Biochemist: The target is a cupin domain-containing protein from Enterobacterales.

Target sequence: MKINNLEAMYKGWFVGDFIPSIYSTSDIEIAVKYYDCGDYEESHTHKIATELTVIIEGEAKMNDTIFRKGDIITLLPGDETDFYALSKVTTVVVKYPSVKNDKYISEK

Starting minibinder: NPLSMQELVDLVREAFRELGRRDPEGFIEAVRELARQAGWGEEMIEEAIRAVRELLDKGASEDEVVEAIAKVDHKFRQ

Here is the predicted structure of the unmutated complex.
Amino acid sequence: MKINNLEAMYKGWFVGDFIPSIYSTSDIEIAVKYYDCGDYEESHTHKIATELTVIIEGEAKMNDTIFRKGDIITLLPGDETDFYALSKVTTVVVKYPSVKNDKYISEK
Amino acid sequence: NPLSMQELVDLVREAFRELGRRDPEGFIEAVRELARQAGWGEEMIEEAIRAVRELLDKGASEDEVVEAIAKVDHKFRQ
């Protein structure tokens, strides 16, 4: 049995082709992310990867729509969203494939 | 077949042990070449090289160099 902690991971990312990682693979990336009320992430896009965001706890606003516990938001390649935590929020994020250099900042 | 990040890091550690402070420009060129083999774009490579050069100038450890390279990867993917 091996034991690690999310606190040692980069922003909750613990599976994927990056360092540190608990399981290195190019097939998929997985993170658990924690947000405080009022936390904000600016809009960006991925051109190769599909991103799934699962709301585990709390409420978040993405592209002016409120999502809550149990919602799964799929961003296809090229899709964008911001993220605003309306409460404490816990998410699971899955991206596939795990690729280098796929983050593009939205133009505004 | 680009290098995985674990393969890149393993090779960077190996190069650091061989060259590191003894031949810092040789190490920098090794990092540049390894990053190309990992499929990094030129902007990613240059940001990593700037970080690594600064760390070498400060006498940083192998772990600090690896951490800087990993952070550049995360910046351009996450």
């Amino acid at each position: 049995m091996k034991i690690n902690n999310l606190e040692a991971m980069y922003k909750g990312w613990f599976v994927g082709d990056f360092i540190p990682s608990i399981y290195s693979t190019s097939d998929i990336e997985i993170a658990v992310k924690y947000y405080d009320c009022g936390d904000y992430e600016e809009s960006h896009t991925h051109k190769i990867a599909t991103e799934l965001t699962v709301i585990i706890e709390g409420e978040a606003k993405m592209n002016d729509t409120i999502f809550r516990k149990g919602d799964i938001i799929t961003l296809l390649p090229g899709d964008e969203t911001d993220f605003y935590a309306l409460s404490k929020v816990t998410t699971v994020v899955v991206k596939y494939p795990s690729v280098k250099n796929d983050k593009y900042i939205s133009e505004k | 077949n680009p290098l995985s990040m674990q393969e890149l890091v393993d090779l960077v550690r190996e190069a650091f042990r061989e060259l590191g402070r003894r031949d810092p420009e040789g190490f920098i060129e090794a990092v540049r070449e390894l990053a190309r083999q990992a499929g990094w774009g030129e902007e990613m490579i240059e940001e990593a090289i700037r970080a690594v050069r600064e760390l070498l100038d400060k006498g940083a450890s192998e772990d600090e160099v690896v951490e800087a390279i990993a952070k550049v990867d995360h910046k351009f993917r996450q």

Structural biologist: All the structures and outcomes here are predictions, untested by experiment.

Biochemist: Does swapping the binder's phenylalanine 76 to glutamate and arginine 77 to tryptophan give the target a stronger partner?

Structural biologist: No, a far weaker one is predicted. Phe76, in helix 4, hydrogen-bonds backbone to backbone with the target's Asp102 and Lys103. Arg77, in the tail, forms a salt bridge with the target's Glu29 and hydrogen-bonds to Asp17, Lys95 and Ser98. The variant has no reliable placement, and the swaps' effects can't be separated.

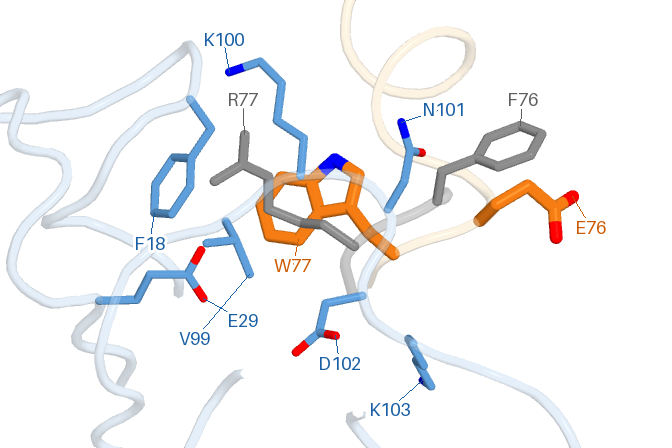
Phenylalanine 76 to glutamate and arginine 77 to tryptophan, with old side chains gray, new ones orange, and target residues including Glu29, Asp102 and Lys103 blue. The close-ups each come from a single predicted structure, whose polar contacts are dashed; the discussion ignores those that don't recur across predictions.

Biochemist: Does histidine 74 to lysine, in helix 4, enhance affinity?

Structural biologist: No, predicted affinity drops sharply, and no dependable binding geometry emerges. His74 rests against the target's Tyr10 and Phe18 and hydrogen-bonds to Ile19's backbone. A flexible, charged chain probably suits that aromatic patch poorly.

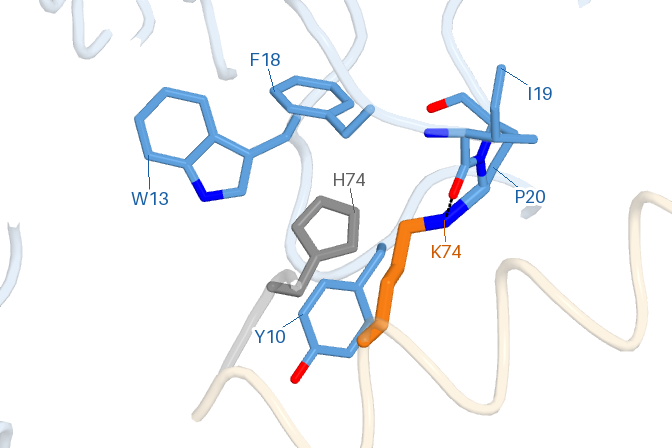
Histidine 74 to lysine, with the target's Tyr10, Phe18 and Ile19.

Biochemist: Explain what glutamine 6 to asparagine, in helix 1, does to binding.

Structural biologist: It leaves predicted binding about unchanged. The shorter amide trades contact with the target's Ile19 for a hydrogen bond to Ser24, while the binder's Met5 picks up Ile19. The working design stays the same.

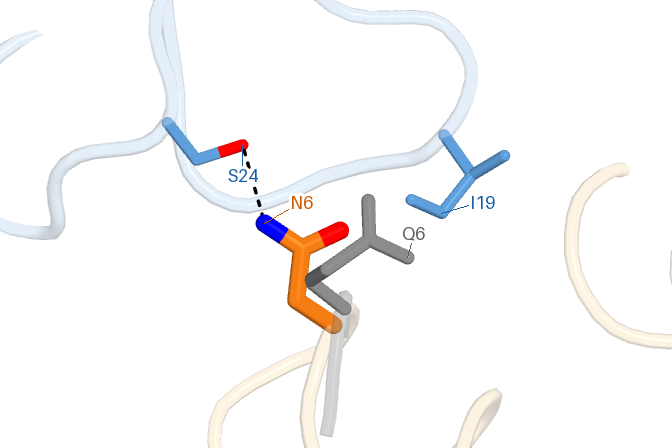
Glutamine 6 to asparagine, with the target's Ile19 and Ser24.

Biochemist: Do arginine 77 to lysine and glutamine 78 to glutamate make a stronger partner?

Structural biologist: No, a much weaker one in the model, with no trustworthy placement. Gln78 normally hydrogen-bonds to the target's Trp13, Glu29 and Lys95. Glutamate might repel Glu29, and lysine lacks arginine's broad hydrogen-bonding group, so either could be responsible.

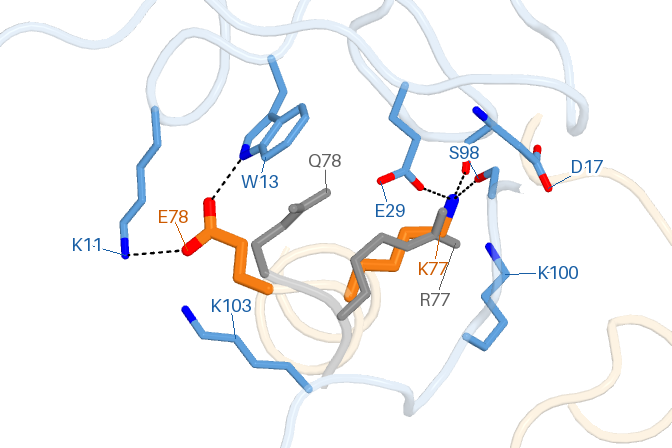
Arginine 77 to lysine and glutamine 78 to glutamate, with the target's Trp13, Asp17 and Glu29.

Biochemist: Does the aspartate 57 to glutamate variant show enhanced affinity?

Structural biologist: No, computed affinity is comparable. Neither side chain makes lasting contact with the target from this spot in helix 3.

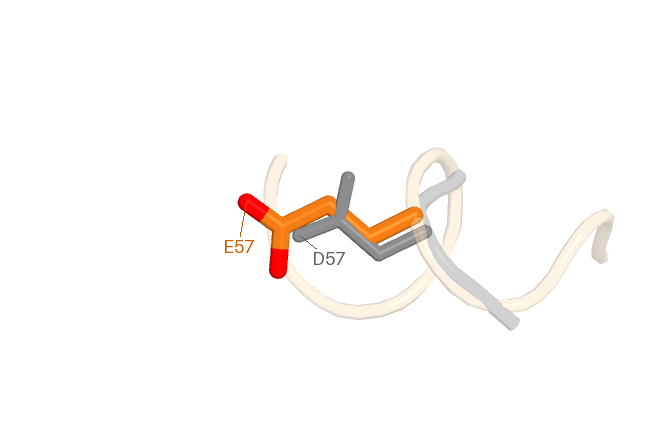
Aspartate 57 to glutamate, with no target residue near enough to draw.

Biochemist: What does lysine 75 to valine, in helix 4, do to binding?

Structural biologist: It impairs predicted binding. Lysine only grazes the target's Lys103, and valine its Tyr10. However, backbone hydrogen bonds disappear between the binder's Ala38 and the target's Lys100, and between Phe76 and Lys103. Valine, a poorer helix former, may shift the helix end.

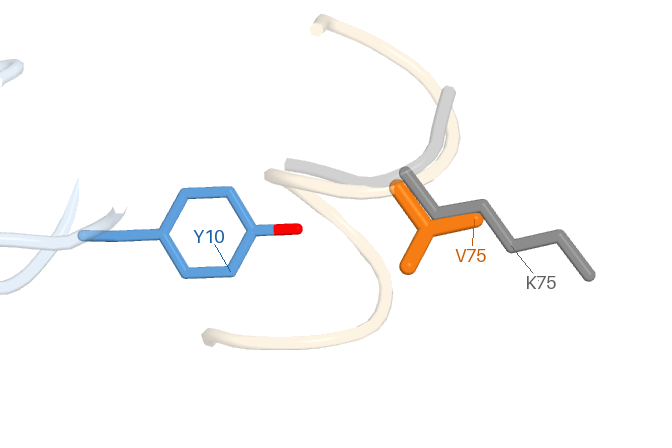
Lysine 75 to valine, with the target's Tyr10.

Biochemist: Would phenylalanine 76 to tyrosine give the target a stronger partner?

Structural biologist: No, an equivalent one is expected. Tyrosine keeps the contact with the target's Asn101 and the backbone bonds to Asp102 and Lys103. Its hydroxyl appears to add nothing.

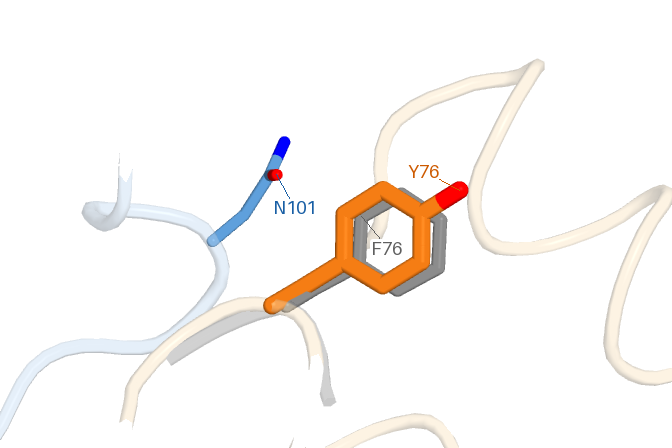
Phenylalanine 76 to tyrosine, with the target's Asn101.

Biochemist: Is affinity enhanced by serine 4 to histidine with histidine 74 to methionine?

Structural biologist: No, predicted affinity is greatly diminished, with no convincing bound arrangement. Ser4, in the opening loop, only brushes the target's Asp17 and Lys100. I suspect the loss of His74's ring and hydrogen bond, though neither swap is isolated.

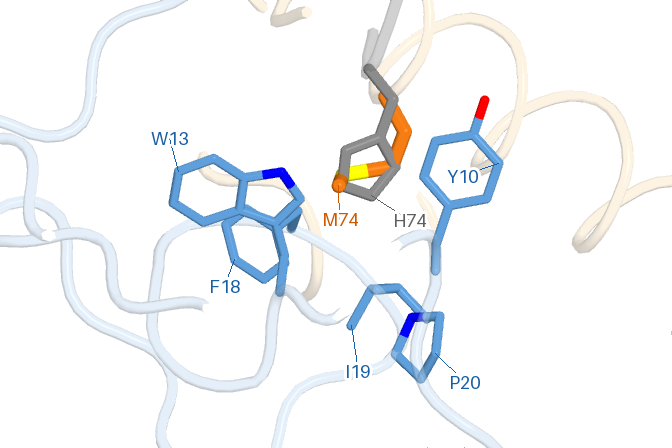
Histidine 74 to methionine, with the target's Tyr10, Phe18 and Ile19.

Biochemist: Explain what glycine 41 to lysine plus arginine 77 to aspartate does.

Structural biologist: The pair impairs modelled binding. Lys41, in a loop, leans on the target's Asn101, which glycine hardly reached. Asp77 loses the Glu29 salt bridge and, along with the binder's Asp73, pairs with the target's Lys100. Meanwhile Lys100 loses the binder's Leu3, Met5 and Ala38, so the new bridges seem a poor trade.

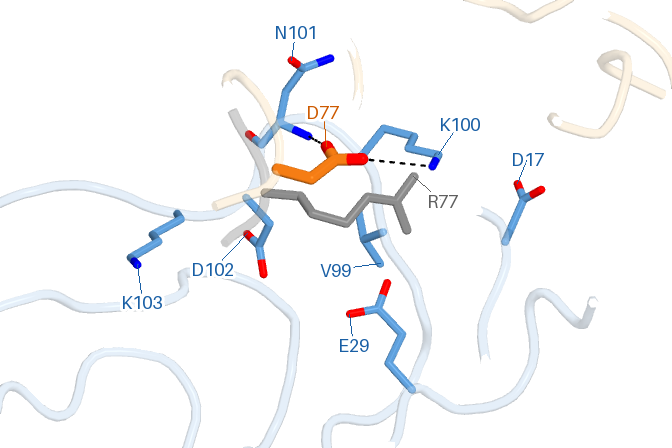
Arginine 77 to aspartate, with the target's Glu29, Lys100 and Asn101.

Biochemist: Does tryptophan 40 to phenylalanine, in the loop after helix 2, make a stronger partner?

Structural biologist: Yes, a stronger one is predicted, and it becomes the working design. Either ring lies against the target's Lys100, and the binder's Phe76 loses its contact with Asn101. The smaller ring may fit better, but the contacts don't explain the gain.

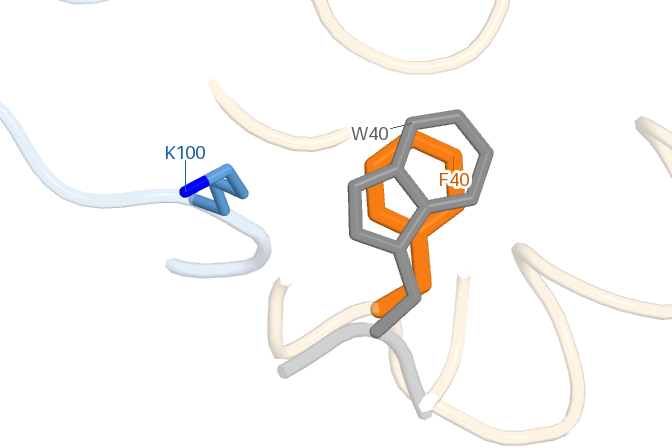
Tryptophan 40 to phenylalanine, with the target's Lys100.

Biochemist: Does phenylalanine 76 to leucine enhance affinity over the working design?

Structural biologist: No, computed affinity falls steeply. The backbone bonds to the target's Asp102 and Lys103 survive, though the binder's Gln78 loses its bond to Lys95. That hardly accounts for the drop. Since tyrosine is tolerated, an aromatic ring may help position the tail.

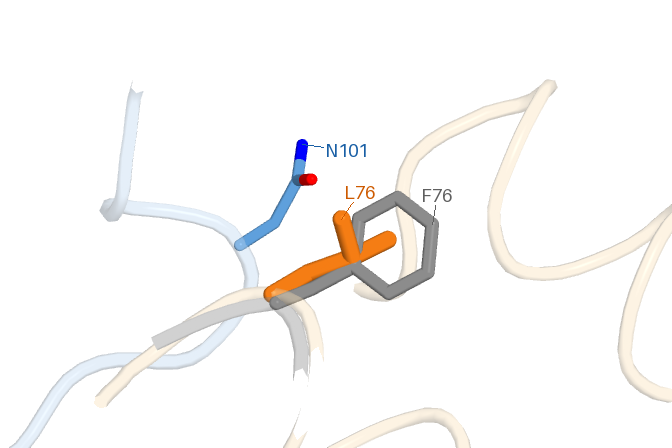
Phenylalanine 76 to leucine, with the target's Asn101.

Biochemist: What do histidine 74 to tyrosine and glutamine 78 to methionine do to binding?

Structural biologist: Together they impair it in the prediction. Tyr74 keeps the target's Tyr10 and Phe18, but its hydrogen bond moves from Ile19's backbone to Pro20's. Met78 touches the target's Trp13 and Phe18, yet cannot make glutamine's side-chain bonds to Trp13 and Lys95. Either change could carry the cost.

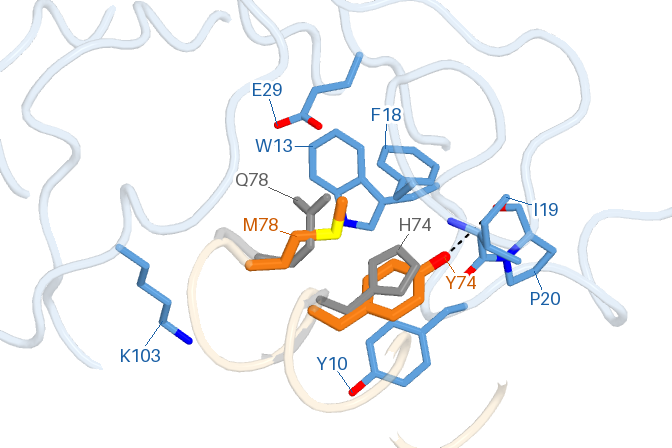
Histidine 74 to tyrosine and glutamine 78 to methionine, with the target's Tyr10, Trp13, Phe18 and Pro20.

Biochemist: Does arginine 77 to valine give the target a stronger partner?

Structural biologist: No, the model gives a far weaker one. Short, nonpolar valine loses the Glu29 salt bridge and arginine's hydrogen bonds, touching only the target's Lys100. That lysine pairs with the binder's Asp73 and lets go of Leu3, Ala38 and Phe40.

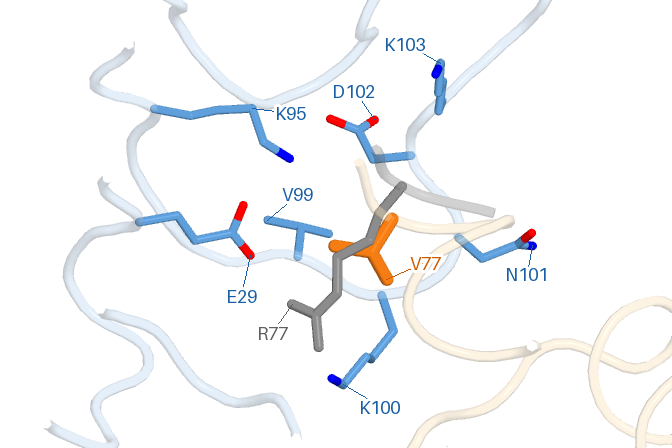
Arginine 77 to valine, with the target's Glu29, Lys95 and Lys100.

Biochemist: Does the arginine 77 to glutamate variant show enhanced affinity?

Structural biologist: No, predicted affinity is far lower. Glutamate touches the target's Lys100 and hydrogen-bonds to Asn101's backbone, but its charge cannot complement Glu29. Lys100 changes partners just as with valine, suggesting that losing arginine matters more than what replaces it.

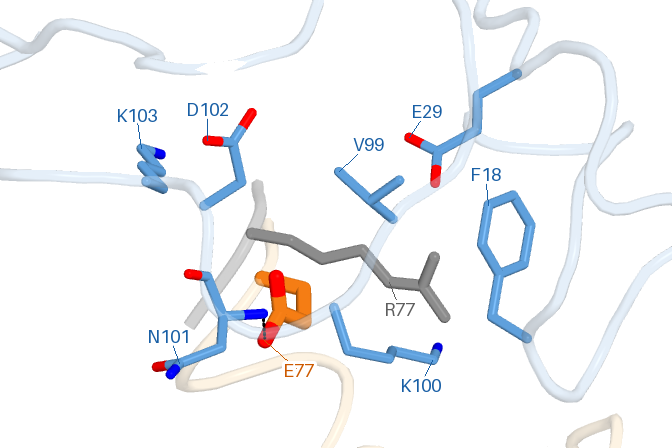
Arginine 77 to glutamate, with the target's Glu29, Lys100 and Asn101.

Biochemist: Explain what glutamine 6 to asparagine with glutamine 78 to histidine does.

Structural biologist: It enhances predicted binding, and both swaps enter the working design. Asn6 again bonds to the target's Ser24. His78 gives up glutamine's bonds to the target's Trp13 and Lys95, but keeps touching Tyr10 and Trp13, adds Phe18 and hydrogen-bonds to Glu29. A polar ring plausibly suits this mix of aromatic and acidic neighbors. Asn6 alone was neutral earlier, which points to histidine, though that swap never appears alone.

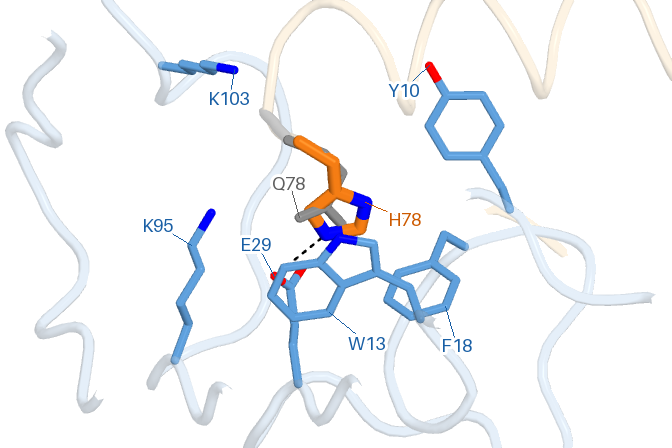
Glutamine 78 to histidine, with the target's Tyr10, Trp13, Phe18 and Glu29.

Biochemist: Does arginine 77 to alanine make a stronger partner than the working design?

Structural biologist: No, a far weaker one is expected. Alanine retains only the backbone bond to the target's Lys95. Again Lys100 turns to the binder's Asp73 and loses Leu3 and Ala38, so arginine's side chain probably organizes the surrounding interface too.

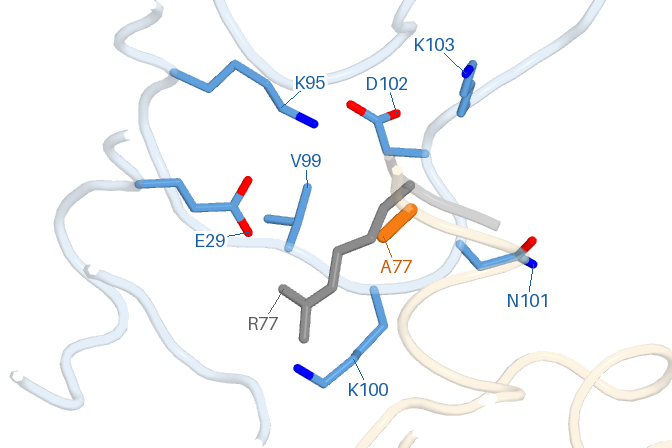
Arginine 77 to alanine, with the target's Glu29, Lys95 and Lys100.

Biochemist: Which design comes out best overall?

Structural biologist: The one carrying glutamine 6 to asparagine, tryptophan 40 to phenylalanine and glutamine 78 to histidine. Its predicted binding is far better than the starting design's, with a confidently modelled interface.

Final sequence: NPLSMNELVDLVREAFRELGRRDPEGFIEAVRELARQAGFGEEMIEEAIRAVRELLDKGASEDEVVEAIAKVDHKFRH

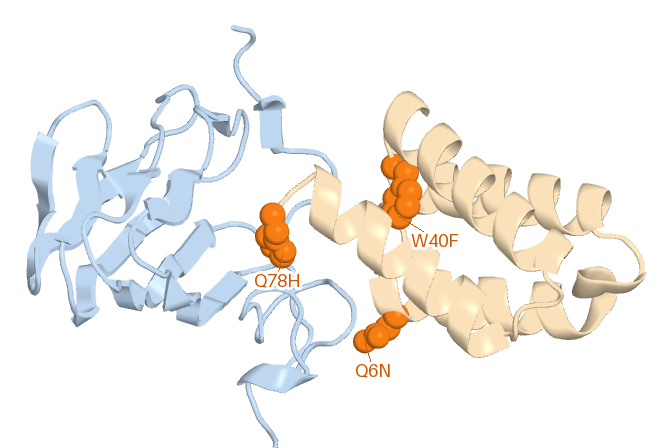
The final complex, with the target pale blue, the binder pale orange and the changed side chains as orange spheres.

Biochemist: What does this target want from a binder?

Structural biologist: The predictions favor an interface carried by the end of helix 4 and the tail. Position 77 wants arginine, long and positive, to reach the target's Glu29 and hydrogen-bond nearby. Histidine suits 74 and apparently 78, offering a hydrogen-bonding ring beside the target's Tyr10 and Phe18. Position 76 wants an aromatic side chain, with its backbone paired to the target's Asp102 and Lys103.

Around the target's Lys100, they favor phenylalanine over tryptophan at binder position 40, and preserving the backbone bonds from Leu3 and Ala38. Positions 6 and 57 tolerate conservative swaps. They argue against replacing Arg77, even when new salt bridges form, and against lysine at 74, valine at 75 and leucine at 76.